User: The target is an immunity protein from Pseudomonas, possibly just one domain of it, and the binder is a nanobody.

Target sequence: MEAFECVSRSKSSTAKLEQAVRQENLRDLLSVLAIGLAFPSIDTLFGRYRFEVIARGELWRTYEELFREGVLAEGNAAVAIPGPNWEIPEFMIDKRYEE

Starting nanobody: EVQLVESGGGVVQPGGSLRLSCVASRIISSTDFMAWYRQTPGNQRDWLATILGNIFLFYADSVKGRFTVSRDNAKNTVYLQMNSLRPEDTALYYCRDLRHDYWGQGTLVTVSS

The two are predicted to dock like this:
Amino acid sequence: MEAFECVSRSKSSTAKLEQAVRQENLRDLLSVLAIGLAFPSIDTLFGRYRFEVIARGELWRTYEELFREGVLAEGNAAVAIPGPNWEIPEFMIDKRYEE
Amino acid sequence: EVQLVESGGGVVQPGGSLRLSCVASRIISSTDFMAWYRQTPGNQRDWLATILGNIFLFYADSVKGRFTVSRDNAKNTVYLQMNSLRPEDTALYYCRDLRHDYWGQGTLVTVSS
């Protein structure tokens, strides 16, 4: 499954996703995306908009760290679930991309 | 205790539409992080759609363009609008709270002529 196949067709939603991927803290964004998307889709998304974190191995390393630190846990539906240390990241608390 | 309740399932002809509802209990506090799945007998649950905050909407290829997720925060409810239904959409439909990993009991959709 390609990351863009999972993205809404709304221009506003696609633009917000691109902006978030380009500028947000990697841990914060990944902790949210991982409970909604499987890793291959996340990898495709970052490959399009923020390739440097893939090239440096940071995306996979951060994903593993989130599980190791209890932010994410293995789920039953092929995506992660929040672990005991999961928290809503600041960019969502601030409603940074909401109108 | 019941945390999520789906409703709106039923029997519909091919090409028809249904809107499913998922009402979240006050214990959940919000419907900001929700997903829809479906399941046929003997198979794993298939992911259909996800909403993350009011920001990110994702759809499986099999339903993209036909299904739409929306929310009504005042009612603590998430909806799945299903259009252009096909016989292969026949399934038990579940909502899931991604923050707490709660699942509803499901609502049955049957698409047949």

What is the site like?

Reply: It is largely hydrophobic, combining helical residues such as Leu17, Val32, Leu33, Ile35 and Met92 with a stretch running from Ile81 to Ile88 and an acidic tail. Numbering is sequential along each chain, without an antibody scheme. All structures and binding effects here are inferred by computation, not observed.

User: The starting nanobody is our parent sequence, which any better design replaces. In the first trial, does Phe58Leu improve binding?

Reply: No, predicted binding declines. Phe58, in CDR2, lies against the target's Leu17, Leu33 and Leu37. Leucine keeps only Leu37 and the pose shifts, suggesting that it cannot cover the patch as the ring does.

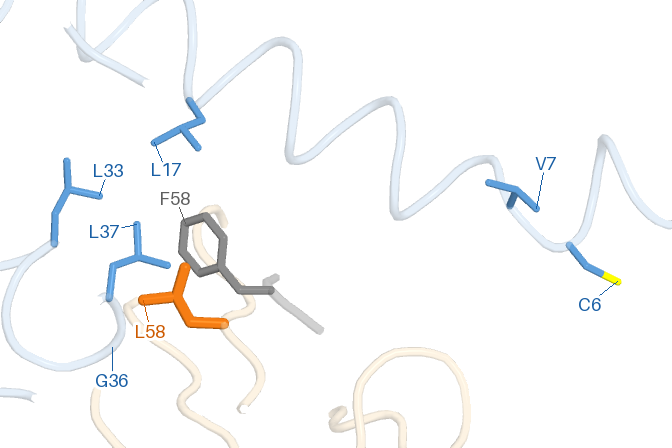
Phe58Leu near target Leu17, Leu33 and Leu37, with the old side chain gray, the new one orange and target residues blue. Here and below, any dashes link polar atoms that lie close in one sampled model; the text counts only contacts that most of the models share.

User: Does Leu52Tyr make the binder stickier?

Reply: No, it is predicted to be less sticky. Leu52, also in CDR2, rests against the target's Val32 and Leu33. Tyrosine may be too bulky there, but the variant has no reliable pose to check.

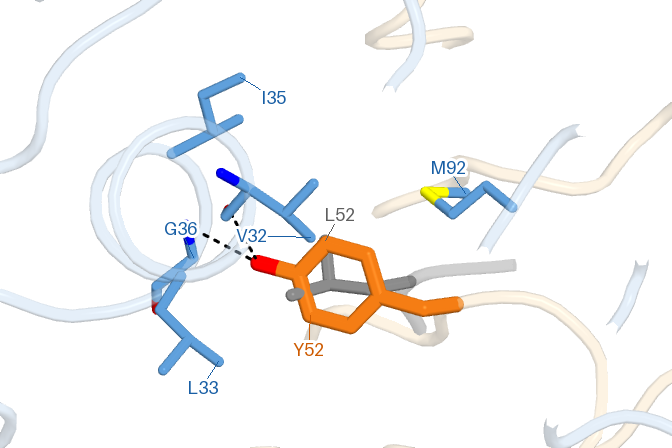
Leu52Tyr near target Val32 and Leu33.

User: Tell me if Ile55Val with Arg99Thr compromises binding.

Reply: Yes, severely, in the prediction. In the parent sequence, CDR2's Ile55 meets target Met92, Tyr97 and Glu98, while CDR3's Arg99 meets Trp86 and Ile88. Both side chains get shorter and could lose reach, but the pose is uncertain and neither substitution can be singled out.

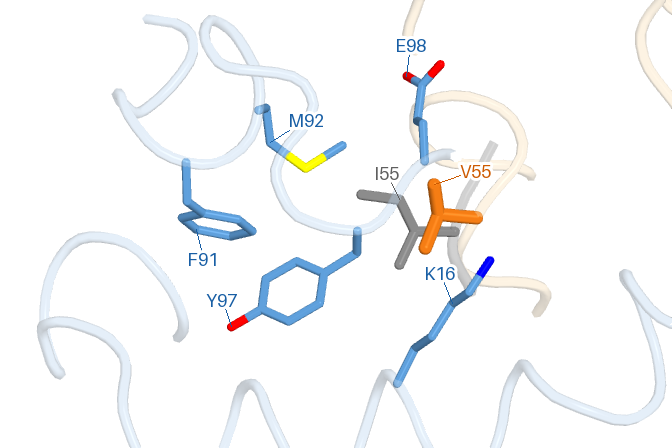
Ile55Val near target Met92, Tyr97 and Glu98.

User: Does Phe58Ile strengthen or weaken the complex?

Reply: It is predicted to weaken it. Like leucine, isoleucine keeps target Leu37 but loses Leu17 and Leu33 as the pose moves. Hydrophobicity alone seems insufficient here.

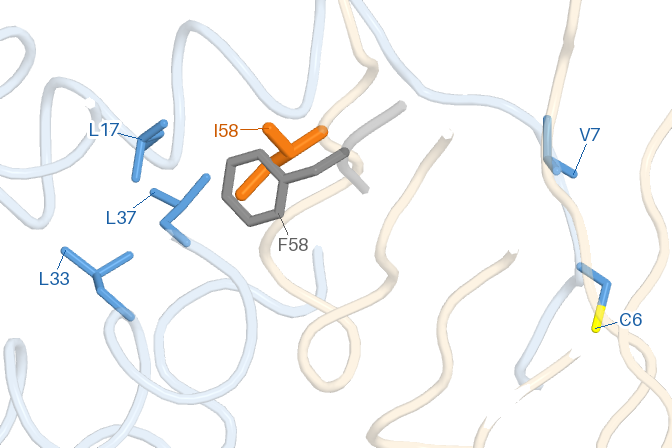
Phe58Ile near target Leu17, Leu33 and Leu37.

User: How should Phe33Pro rank against the parent sequence?

Reply: Far above it in predicted binding, so it becomes the parent sequence. In CDR1, Phe33 touches the target's Trp86, Ile88 and Met92, whereas proline touches Ile35 and Trp86. The nanobody resettles, bringing its Thr31 to Ile88, Leu52 to Met92 and Phe56 to Val32, while giving up some contacts, including Tyr37's with target Ala77. The compact, rigid proline may allow a better overall fit.

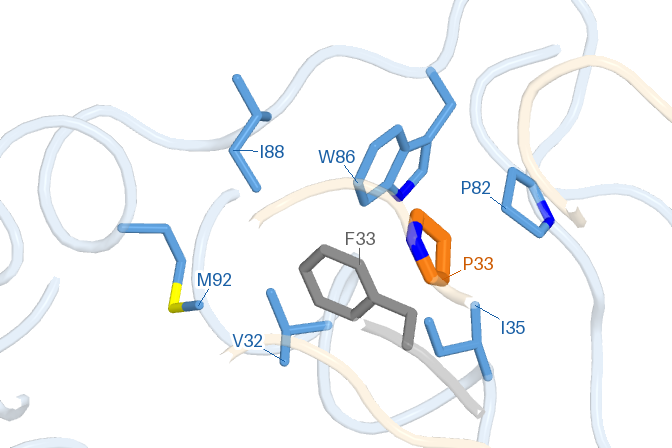
Phe33Pro near target Ile35, Trp86, Ile88 and Met92.

User: With Pro33 in place, does Phe58Ser improve binding?

Reply: No, computed binding falls sharply. Phe58 now touches target Cys6, Val7, Leu33, Gly36 and Leu37, and its backbone hydrogen-bonds to that of Cys6. Serine keeps only Gly36, hydrogen-bonding to its backbone, and the neighbouring Leu57 loses a backbone bond to target Val7. The new polar contact appears to be poor compensation.

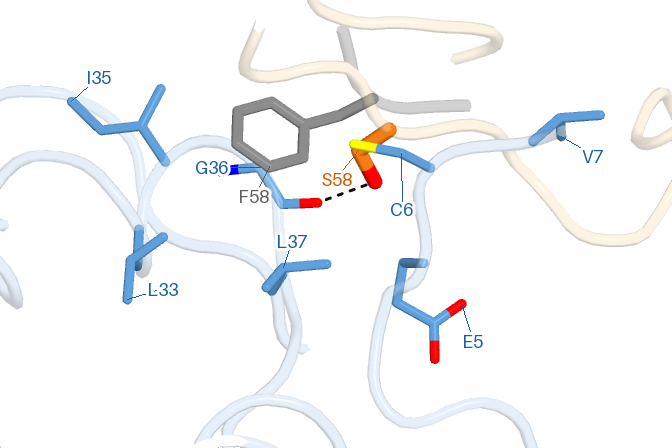
Phe58Ser near target Cys6, Val7, Leu33, Gly36 and Leu37.

User: Do Leu57Tyr and Phe58Ile together make it stickier?

Reply: No, the prediction is far less sticky. Besides its backbone bond to Val7, the parent's Leu57 touches target Ser8, and Phe58 covers the adjacent hydrophobic patch. The variant cannot be placed with confidence. Losing the ring is a plausible cause, but tyrosine's share is unknown.

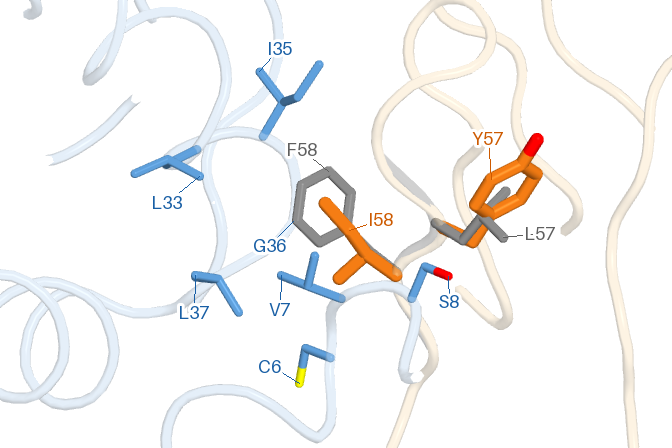
Leu57Tyr and Phe58Ile, laid onto the earlier design's pose, near target Cys6, Val7, Ser8 and Leu33.

User: Does Leu98Lys compromise binding?

Reply: Yes, predicted binding is badly compromised. Leu98, in CDR3, sits against the target's Pro82. Lysine brings a charge to a nonpolar contact, which may be costly, though no dependable pose emerges.

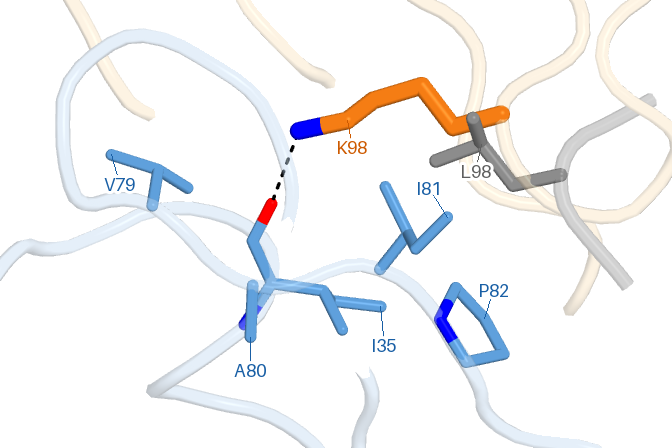
Leu98Lys near target Ile81 and Pro82.

User: Does Leu98Val strengthen or weaken the complex?

Reply: It greatly weakens the modelled complex. Valine still touches target Pro82, as leucine does, so the contacts leave the loss unexplained. Charge cannot be the whole story at this position.

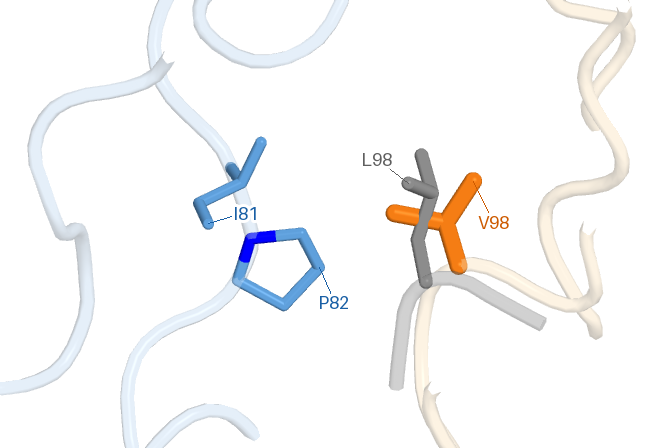
Leu98Val near target Ile81 and Pro82.

User: Where does Gly53Tyr rank?

Reply: Far below the parent sequence in predicted binding. Gly53, in CDR2, only grazes target Met92 and Glu98. The variant's pose is unresolved; perhaps a ring has no room, or the loop needs glycine's flexibility.

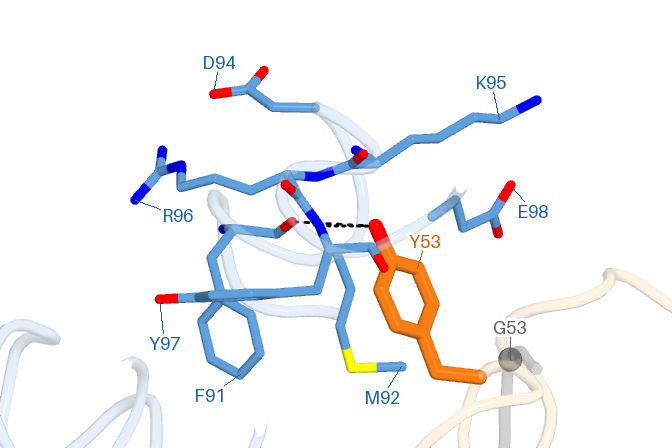
Gly53Tyr near target Met92 and Glu98.

User: Does Phe58Leu improve binding now that the parent sequence has Pro33?

Reply: No, predicted binding drops steeply. Phe58's spread of contacts from target Cys6 to Leu37 gives way to an uncertain pose. The ring seems to matter with either residue at binder position 33.

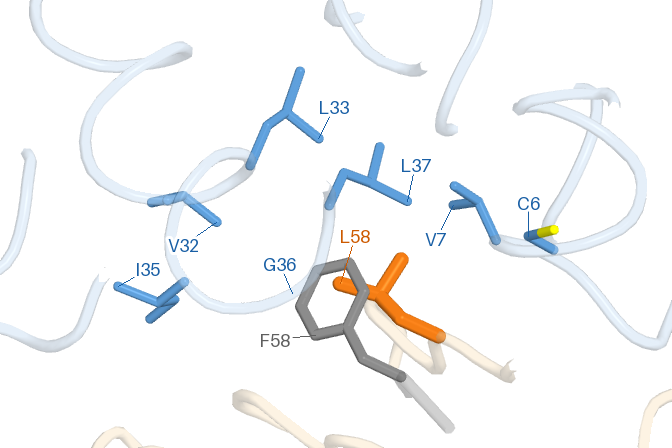
Phe58Leu near target Cys6, Val7, Leu33 and Leu37.

User: Is the binder stickier with Leu98Ile?

Reply: No, it is expected to be much less sticky. Isoleucine keeps target Pro82 and adds Ile81, but the binder's Pro33 loses Trp86. Like valine, it branches close to the backbone, which may suit CDR3 less well than leucine's shape.

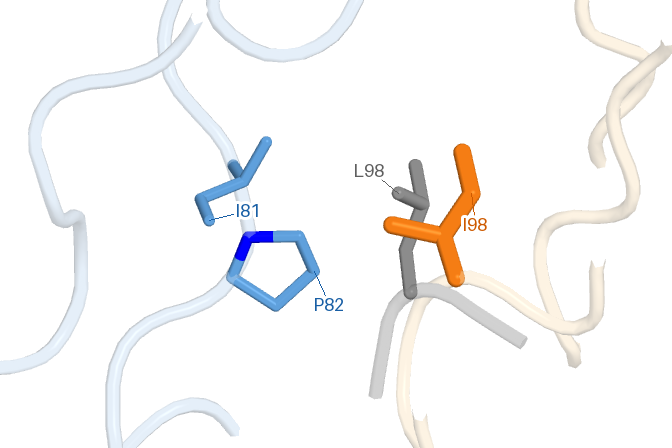
Leu98Ile near target Ile81 and Pro82.

User: Tell me if Thr31Val with Phe58Leu compromises binding.

Reply: Yes, heavily, by prediction. The parent's Thr31, in CDR1, touches target Ile88 and Met92, and Phe58 covers its hydrophobic patch, but the variant has no trustworthy pose. Phe58Leu alone already brings a large predicted loss, so this says little about valine.

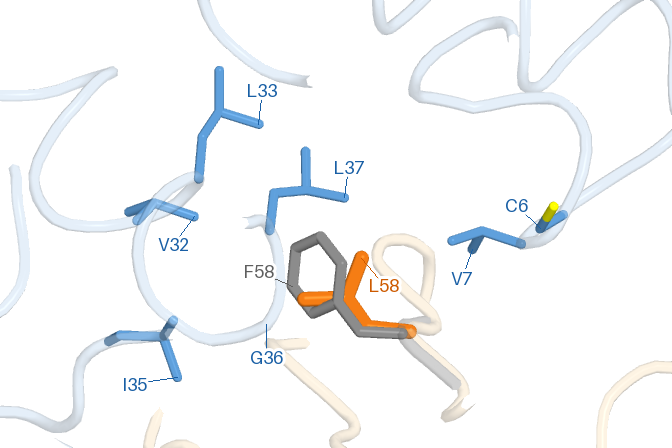
Phe58Leu near target Cys6, Val7, Leu33 and Leu37.

User: Does Thr31Phe strengthen or weaken the complex?

Reply: Neither, in the prediction, so Thr31 stays. Phenylalanine keeps target Ile88 and Met92 and reaches Ile93 and Lys95, while the binder's Asn54 gains a hydrogen bond to target Glu98. There seems to be room for a ring, but the extra contacts bring no clear benefit.

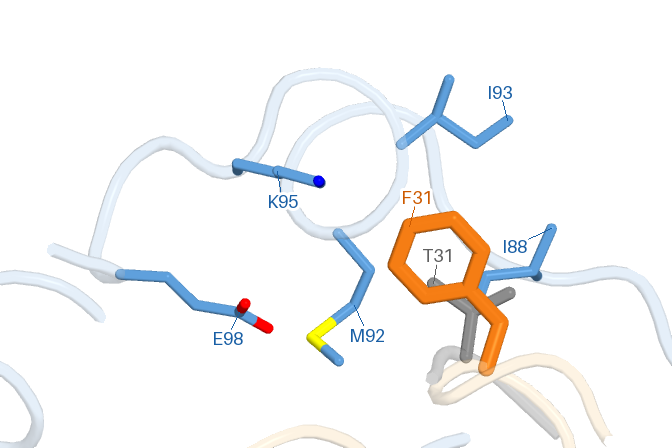
Thr31Phe near target Ile88, Met92, Ile93 and Lys95.

User: How does Tyr59Val rank?

Reply: Level with the parent sequence in computed binding, and Tyr59 is kept. Either side chain at this CDR2 position only brushes target Cys6, which probably explains the tolerance.

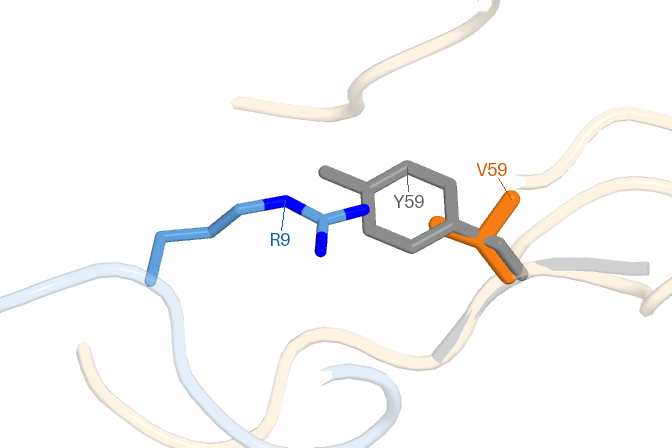
Tyr59Val near target Arg9.

User: Does Asn54Gly improve binding?

Reply: Yes, predicted binding improves, and it joins the parent sequence. Asn54 only skims target Glu98, and glycine lies lightly beside Tyr97, Glu98 and Glu99. The larger changes are elsewhere: the binder's Ile55 gains Ser13 and Leu17, and Leu52 trades Met92 for Ile35, while Pro33 loses Ile35 and Leu57 loses its backbone bond to Val7. Glycine may let CDR2 bend into a better fit.

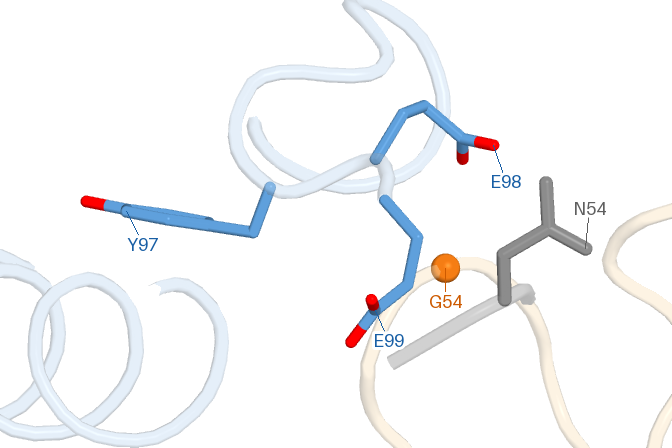
Asn54Gly near target Tyr97, Glu98 and Glu99.

User: Do Ser30Asp and Leu57Ile together make it stickier?

Reply: Yes, the pair is predicted to be stickier, and both are carried forward. In CDR1, Ser30 grazes target Lys95, whereas aspartate sits near Glu98, a normally unfavorable pairing of like charges. Leu57 rests against target Arg9, while isoleucine just brushes Val7. Elsewhere, the binder's Pro33 and Thr50 gain Ile35, and Leu52 trades Ile35 for Ile88, while Trp47 loses Ala77 and Ile55 loses Glu99. That rearrangement may explain the gain, but neither substitution can be credited alone.

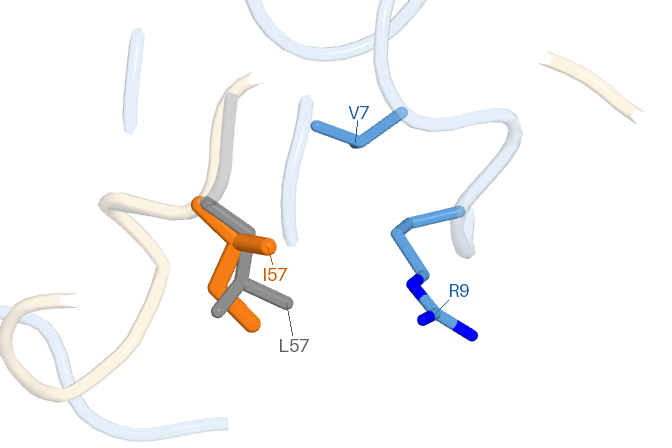
Leu57Ile near target Val7 and Arg9.

User: Does Leu98Ile compromise binding in this parent sequence?

Reply: Yes, modelled binding suffers greatly. Isoleucine again adds target Ile81 to Pro82, and Asp30 is no longer close to target Glu98, but the binder's Pro33 loses Ile35 and Trp47 loses Val79. As before, isoleucine seems to disturb packing beyond its own position.

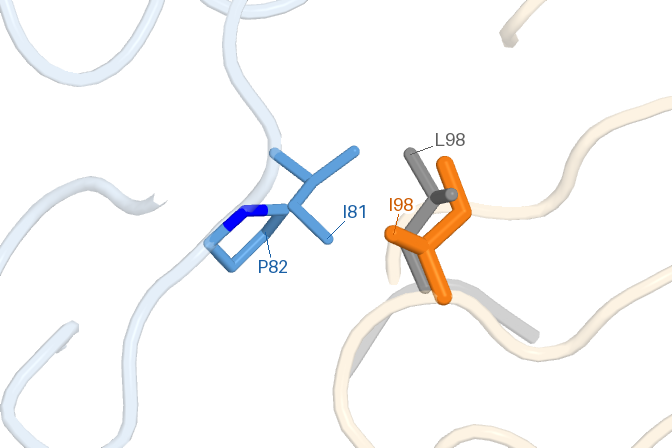
Leu98Ile near target Ile81 and Pro82.

User: Which design is best overall?

Reply: The one carrying Ser30Asp, Phe33Pro, Asn54Gly and Leu57Ile. Its predicted binding is far better than the starting nanobody's, and its interface is modelled with confidence.

Best design: EVQLVESGGGVVQPGGSLRLSCVASRIISDTDPMAWYRQTPGNQRDWLATILGGIFIFYADSVKGRFTVSRDNAKNTVYLQMNSLRPEDTALYYCRDLRHDYWGQGTLVTVSS

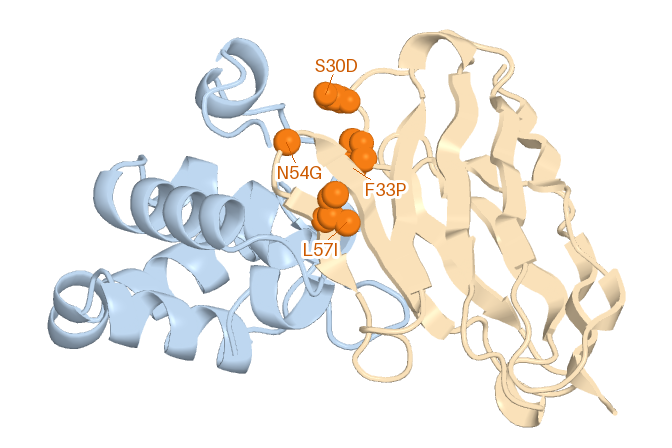
The whole final complex, with the target pale blue, the binder pale orange and side chains that differ from the start as orange spheres.

User: What does this target want from a binder?

Reply: The predictions favor well-fitted hydrophobic side chains, mostly from CDR2. Phe58 covers target Leu33, Gly36 and Leu37, and every smaller replacement tried fares worse. Leu52 meets Val32, Ile88 and Met92, and is preferred to tyrosine. Ile55 reaches Leu17 and Tyr97, and Phe56 lies among Leu29, Val32, Leu33, Phe91, Met92 and Tyr97, although neither is tested alone.

Around that core, they favor compact Pro33 against target Ile35 and Trp86, and glycine at binder positions 53 and 54. In CDR3, they favor Leu98 against Pro82, beside Arg99, which hydrogen-bonds to the backbone of target Trp86. Asp30 and Ile57 are supported only as a pair, and binder positions 31 and 59 look more tolerant.

The predictions argue against removing the ring at binder position 58, putting tyrosine at 52 or 53, shortening 55 and 99 together, or placing lysine, valine or isoleucine at 98. Throughout, they appear to reward the fit of the whole interface more than an extra contact at any one position.